User: How does a small helical binder grip a surface where acidic side chains, nonpolar patches and exposed backbone lie side by side? The target is a DUF2833 domain-containing protein.

Target: MAVKLRLCEAGDIEYIAANMRAVDAEEIRLAGNHDPFECLTQGASHSVYCRVIEINGRPAAILGLVPLDNVKGRGICWLLGTDDIERYAKAFCELCRQELTAMMKRAERVENFVWAENRVSIRWLKWLGFEFEHQEIVWGPEKARFLHFYKEKEVSKCVNR

Starting binder: MSSDERFENRVKDILRKKERANPEVAPLYEELEEVLEEVFSSPIEELEALRARLDAVDARFREAGKESPAYLVNQAIRLRINGKALRYLREN

Modelled complex:
Amino acid sequence: MAVKLRLCEAGDIEYIAANMRAVDAEEIRLAGNHDPFECLTQGASHSVYCRVIEINGRPAAILGLVPLDNVKGRGICWLLGTDDIERYAKAFCELCRQELTAMMKRAERVENFVWAENRVSIRWLKWLGFEFEHQEIVWGPEKARFLHFYKEKEVSKCVNR
Amino acid sequence: MSSDERFENRVKDILRKKERANPEVAPLYEELEEVLEEVFSSPIEELEALRARLDAVDARFREAGKESPAYLVNQAIRLRINGKALRYLREN
């Protein structure tokens, strides 16, 4: 099994948009986005950090960090992928842990919302150490329930002690 | 057909659909398509000048009160630059 982290290439967005895992496609639809290609392109275009996870020669996911210009040190982390991220979940999650560390070098807090019924992604987010706000948010044209998750950069209390 | 050509064609189709839905800003969409074509036909070192032209069109969309599709062309620029960086890494 060959797992590779790399920059986005021209074919990746088209491939992932056409092969997006159903729960990711449903989540973006519930949030009000109608076209996976445009959604991926917009996320990638606005990200200050963006990577493709390639598994066995196929694009499996795009992930990135979009800065919140009006809120100092905060960014929106995001990831959308194909079914390969579930098929090879152990290697995927370990790489996501590394990438989250890289994102946290660029932001003091990273956050996003996850569809409350996206149980696999919620499990991965908890394993990655994200915290969840107690209250759900109702959002989008179908009034779906979303959970706000976040992770704050560790201050140097552990390293400088 | 190369991955670059497929991306360009997909973006052109999107821009043309949005133009038909927004005829009052059709000239802005036509300029975006021109910039897009230049992204894929220009040497890498000329892409920064295209970014400045893209930013000007993006501002004109906002002045017209329209959602700007400039992110589509910006991503084309990023993909061209990424492709060069990846080839360099593979060779070195």

Expert: It has to cover the nonpolar parts while giving polar groups partners to replace the water they lose. Binder helix 1 faces target Ala10, Glu14, Asp35, Phe37 and Glu38. Helix 4 runs from the target helix carrying Thr41 and Ser45 to the loop at Leu7 to Glu9. All structures and binding effects here are computed, not measured.

User: The first variant combines L79I and L86V. Binder Leu79 touches target Cys8, Glu9 and Ala10, and Leu86 touches Leu7 and Glu9. What happens?

Expert: The pair is expected to help and becomes the baseline. Ile79 keeps Glu9 and Ala10, Val86 keeps Glu9, and binder Arg78 gains a hydrogen bond to the Ser45 backbone. The helix may settle differently, but neither mutation can be credited alone.

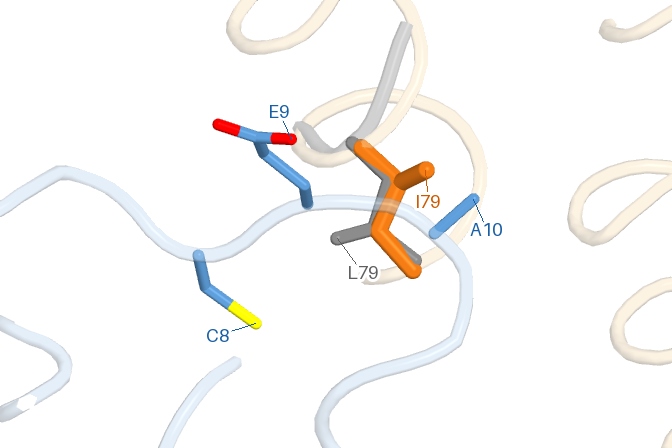
L79I beside target Cys8, Glu9 and Ala10, with the old side chain gray, the new one orange and target residues blue. In every panel, a dashed line is a polar contact in that particular model; the discussion ignores those that don't recur across predictions.

User: What about Y71I? Binder Tyr71 hydrogen-bonds to target Glu38, lies against Thr41 and Gln42, and bonds to Ser45 through backbone.

Expert: That is a large predicted loss. Ile71 keeps the Ser45 bond and touches His46, but leaves Glu38, Thr41 and Gln42. Binder Asn74 also loses its bond to the Ser45 backbone. Isoleucine probably lacks the reach of the ring and its hydroxyl.

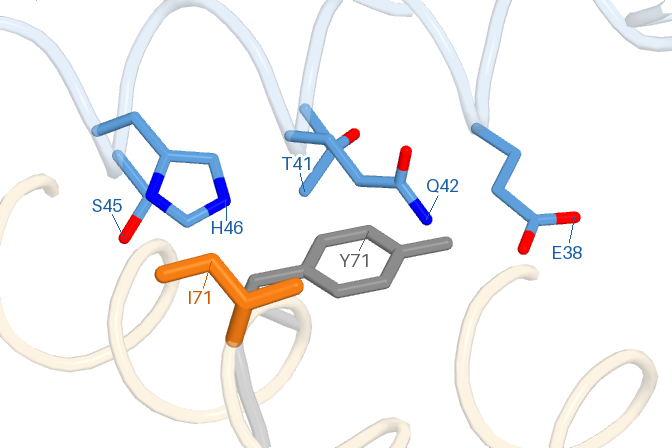
Y71I with target Glu38, Thr41, Gln42, Ser45 and His46.

User: And Q75K? Binder Gln75 nestles among target Ile13, Thr41, Ala44 and Ser45, bonding to the Ser45 backbone.

Expert: It is expected to hurt badly, and no reliable bound arrangement emerges. This uncharged niche plausibly suits a neutral amide better than a charge that must shed water.

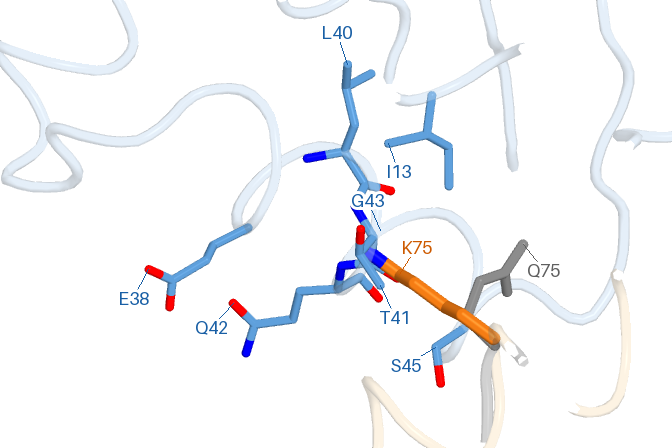
Q75K overlaid on the baseline pose, near target Ile13, Thr41 and Ser45.

User: Binder Arg78 hydrogen-bonds to the backbone of target Ser45 and Ser47. How does R78K fare?

Expert: It brings a predicted gain and joins the baseline. Lys78 keeps those bonds, adds the Ala44 backbone and rests against Ser45. Its compact ammonium group may fit the carbonyls at this helix end better than a flat guanidinium.

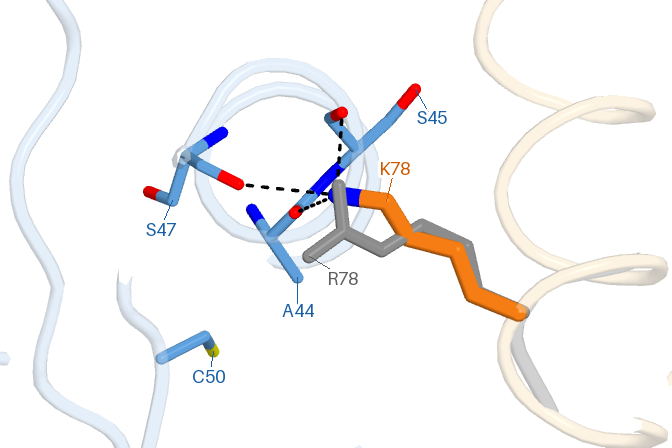
R78K with target Ala44, Ser45, Ser47 and Cys50.

User: What does S3V do, where binder Ser3 touches target Ala10?

Expert: Valine is expected to hurt. It still touches Ala10, so the contacts don't explain the result.

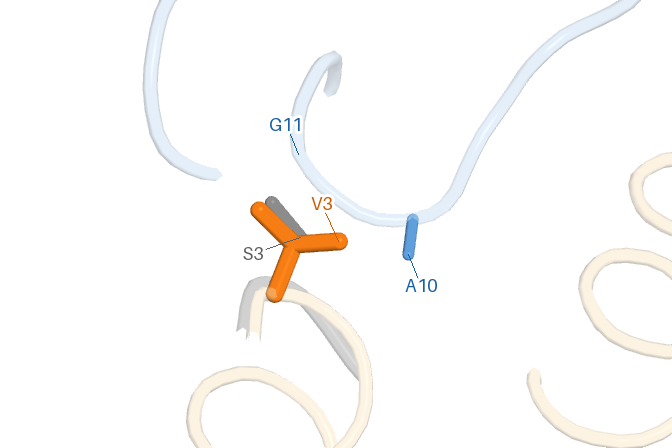
S3V beside target Ala10 and Gly11.

User: Binder Val86 now only grazes target Glu9. What about V86N?

Expert: This mutation is expected to help and is carried forward. Asn86 lies against Leu7 and Glu9, hydrogen-bonding to the Leu7 backbone and to Glu9. Binder Phe7 also gains contact with Ala10, and Val11 with Phe37. A short amide seems well matched to the loop's polar groups.

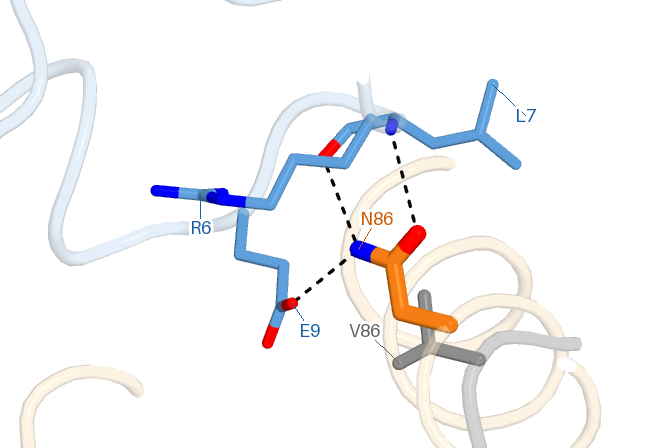
V86N with target Arg6, Leu7 and Glu9.

User: And N86R, replacing that asparagine and its bonds to Leu7 and Glu9?

Expert: The predicted loss is large. Arg86 forms a salt bridge with Glu9 but gives up Leu7, and binder Phe7 and Tyr71 lose Ala10 and His46 respectively. An exposed ion pair apparently cannot replace the close fit to the backbone.

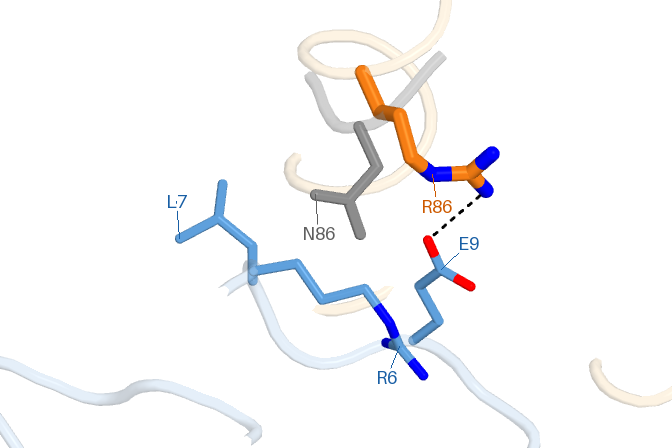
N86R with target Arg6, Leu7 and Glu9.

User: Binder Phe7 sits against target Ala10 and Phe37. What comes of F7Y?

Expert: No real change is predicted, so phenylalanine stays. Tyr7 keeps those contacts and reaches Thr41, while binder Val11 loses Phe37, perhaps an even trade.

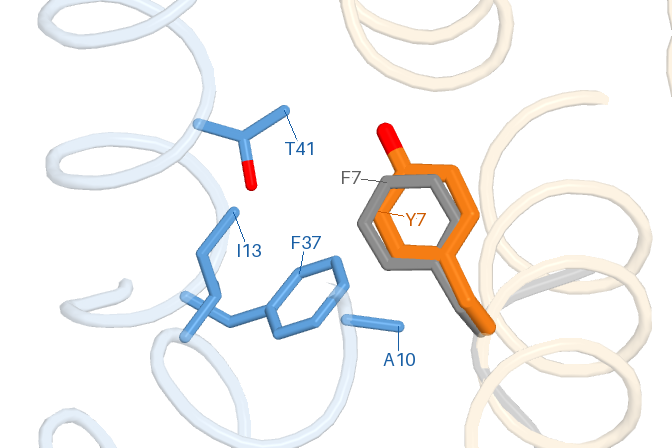
F7Y among target Ala10, Ile13, Phe37 and Thr41.

User: How about G83H, where binder Gly83 just brushes target Glu9?

Expert: The prediction is about level, and glycine remains. His83 touches and hydrogen-bonds to Glu9, but Asn86 no longer nestles against that residue. The two may compete for one partner.

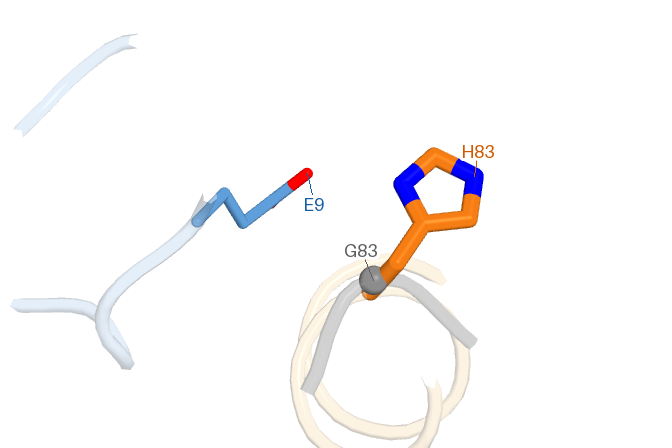
G83H beside target Glu9.

User: Binder Ile14 rests on target Phe37 and Glu38. What follows from I14Q?

Expert: A large predicted loss, with no trustworthy placement of the binder. A polar amide is probably a poor cover for Phe37 and the carbon stem of Glu38.

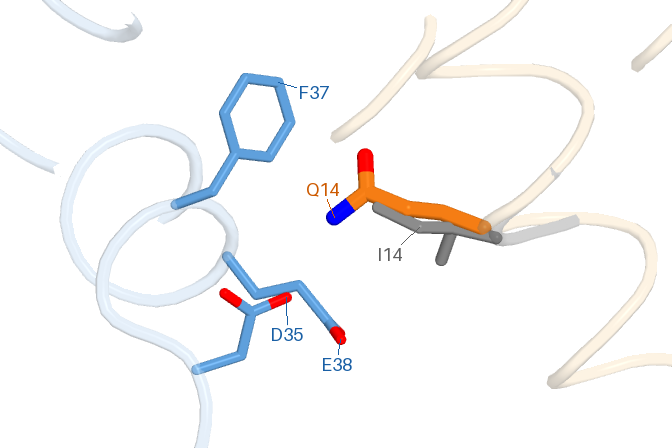
I14Q overlaid on the baseline pose, with target Asp35, Phe37 and Glu38.

User: And A85L? Binder Ala85 is only just within reach of target Leu7.

Expert: It is expected to make little difference and is not kept. Leu85 meets Leu7 more fully, but this peripheral contact seems to add little.

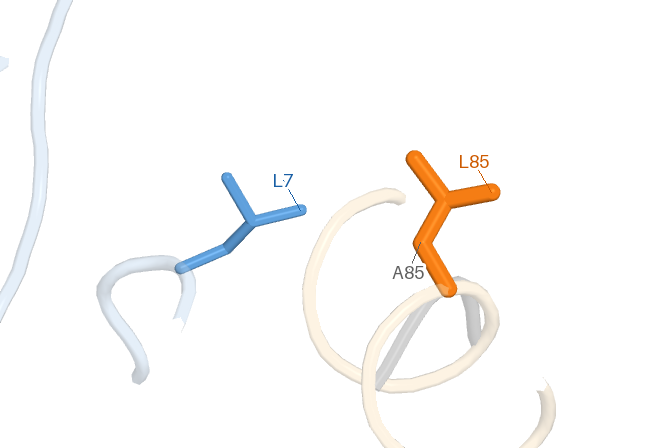
A85L beside target Leu7.

User: Take L72A with N86D. Binder Leu72 touches target Thr41, and Asn86 bonds to Leu7 and Glu9.

Expert: Together they are expected to hurt. Ala72 hardly reaches Thr41, and Asp86 loses the hydrogen bonds while putting negative charge near Glu9. The Phe7–Ala10 and Val11–Phe37 contacts also go. Lost packing and repulsion could both contribute.

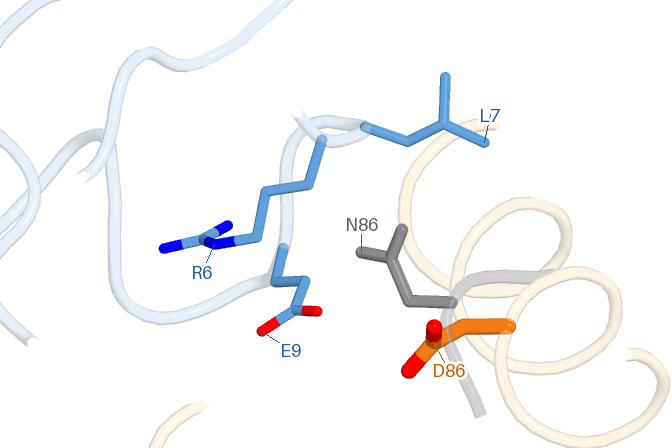
N86D with target Arg6, Leu7 and Glu9.

User: Binder Lys18 forms a salt bridge with target Glu38. What about K18H?

Expert: The predicted effect is neutral, and lysine stays. His18 scarcely meets Glu38, while binder Phe7 picks up Thr41. The bridge may be too exposed to contribute much.

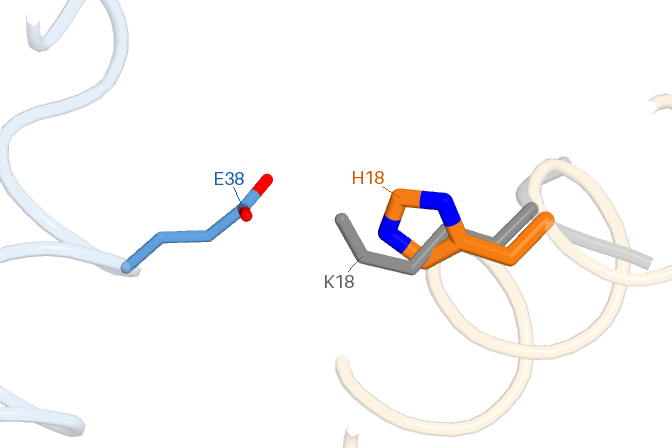
K18H beside target Glu38.

User: What of R10Y with N82W? Binder Arg10 pairs with target Asp35 and leans on Phe37, while Asn82 touches Leu7 and bonds to the Cys8 backbone.

Expert: This variant is expected to hurt severely and has no dependable pose. Tyrosine cannot keep the salt bridge, and tryptophan may crowd the loop, but their shares cannot be separated.

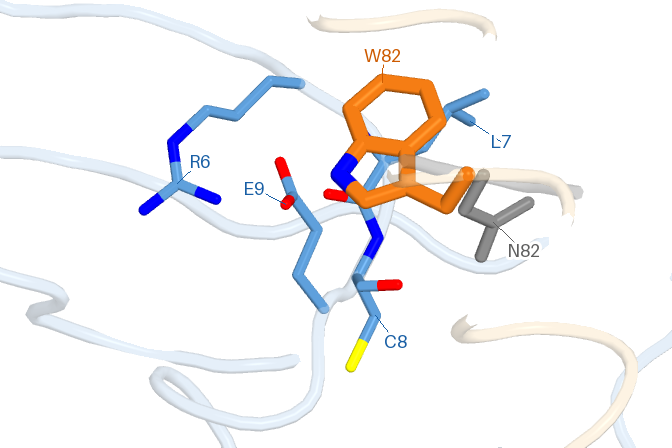
N82W overlaid on the baseline pose, with target Arg6, Leu7, Cys8 and Glu9.

User: How does L72I change things, given binder Leu72's contact with target Thr41?

Expert: It gives a predicted loss. Ile72 still touches Thr41, but binder Tyr71 loses its Glu38 bond while gaining contact with Ser45, and Val11 leaves Phe37. Branching nearer the backbone may nudge its neighbours.

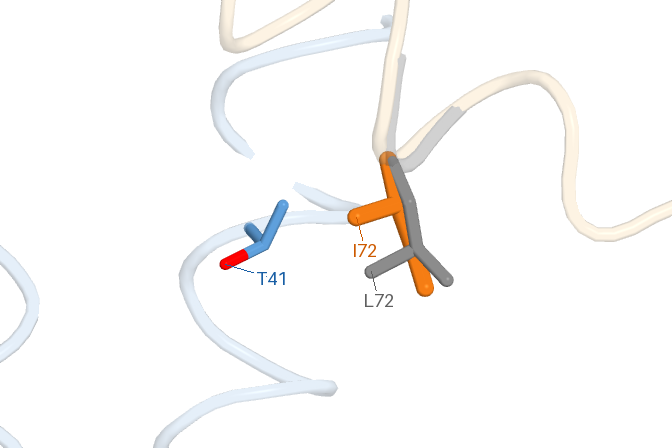
L72I beside target Thr41.

User: And N86K, in place of binder Asn86's bonds to target Leu7 and Glu9?

Expert: Lysine is expected to hurt. It makes a salt bridge with Glu9 but abandons Leu7, and binder Phe7 loses Ala10. As with arginine, charge pairing seems worth less than the amide's fit.

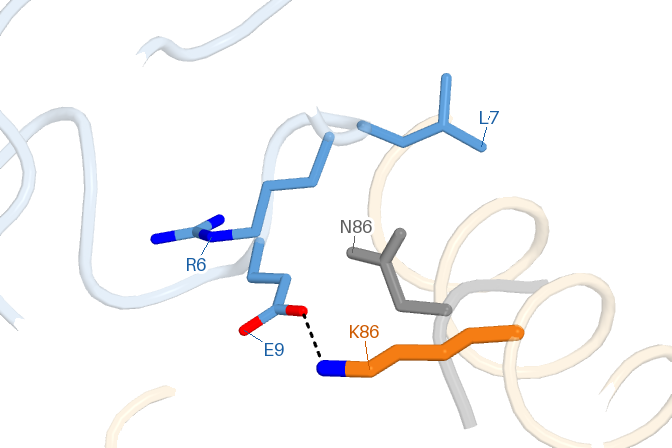
N86K with target Arg6, Leu7 and Glu9.

User: Consider F7W with L72H. Binder Phe7 touches target Ala10 and Phe37, and Leu72 touches Thr41.

Expert: The combination is a predicted loss. Trp7 adds Thr41, and His72 adds Phe37 and a hydrogen bond to Glu38, yet binder Arg10 loses its bridge to Asp35. The added bulk may shift helix 1, though neither mutation is isolated.

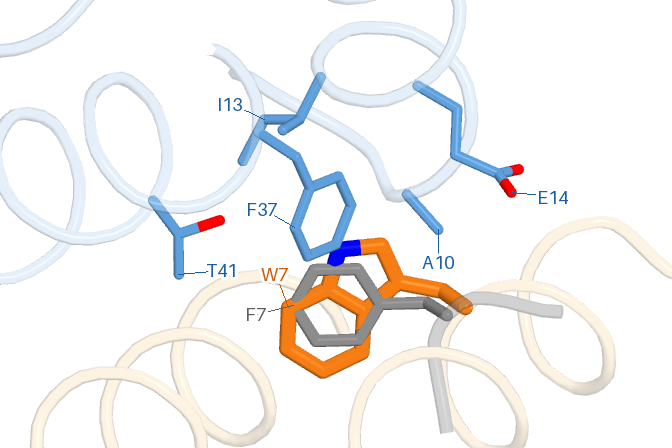
F7W with target Ala10, Ile13, Glu14, Phe37 and Thr41.

User: What about E5Q? Binder Glu5 has no lasting contact with the target.

Expert: Essentially no change is expected, and it is not adopted. Gln5 also stays clear of the target, which probably explains the result, although binder Phe7 gains Thr41.

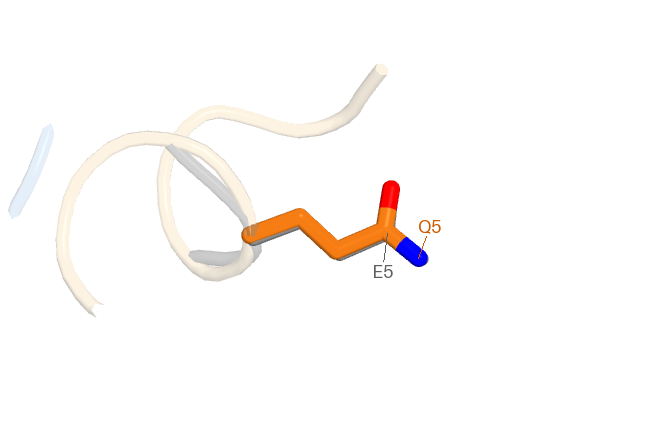
E5Q, with no target residue close enough to draw.

User: Which design comes out best?

Expert: The one carrying R78K, L79I and Asn86, reached through L86V and then V86N. It is a large predicted gain over the start, with a confidently modelled interface.

Final binder: MSSDERFENRVKDILRKKERANPEVAPLYEELEEVLEEVFSSPIEELEALRARLDAVDARFREAGKESPAYLVNQAIKIRINGKANRYLREN

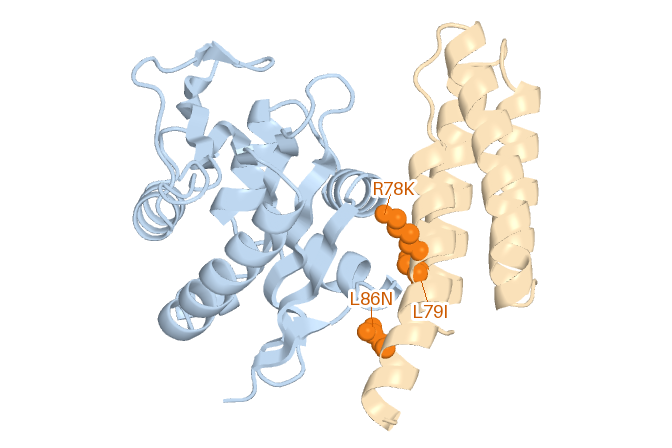
The final complex, with the target pale blue, the binder pale orange and side chains that differ from the start as orange spheres.

User: So what does this target want from a binder?

Expert: The predictions favor a nonpolar patch flanked by well-fitted hydrogen bonds. On binder helix 1, Ile14 and an aromatic at 7 cover target Phe37, and serine is preferred to valine at 3. On helix 4, they favor tyrosine at 71 reaching Glu38, leucine at 72 against Thr41, and neutral glutamine at 75. Lysine at 78 and asparagine at 86 engage the target's backbone, with Ile79 over Glu9 and Ala10.

Binder Arg10 and Asn82 look worth keeping, though they are only changed together. Arg6 and Asn74 make polar contacts but go untested, while 5, 18, 83 and 85 tolerate the substitutions tried.

The predictions disfavor lysine at 75, a polar amide at 14, isoleucine at 71 or 72, and charged residues at 86. Despite the acidic surface, a new salt bridge is not expected to repay a lost backbone hydrogen bond at the Leu7 loop.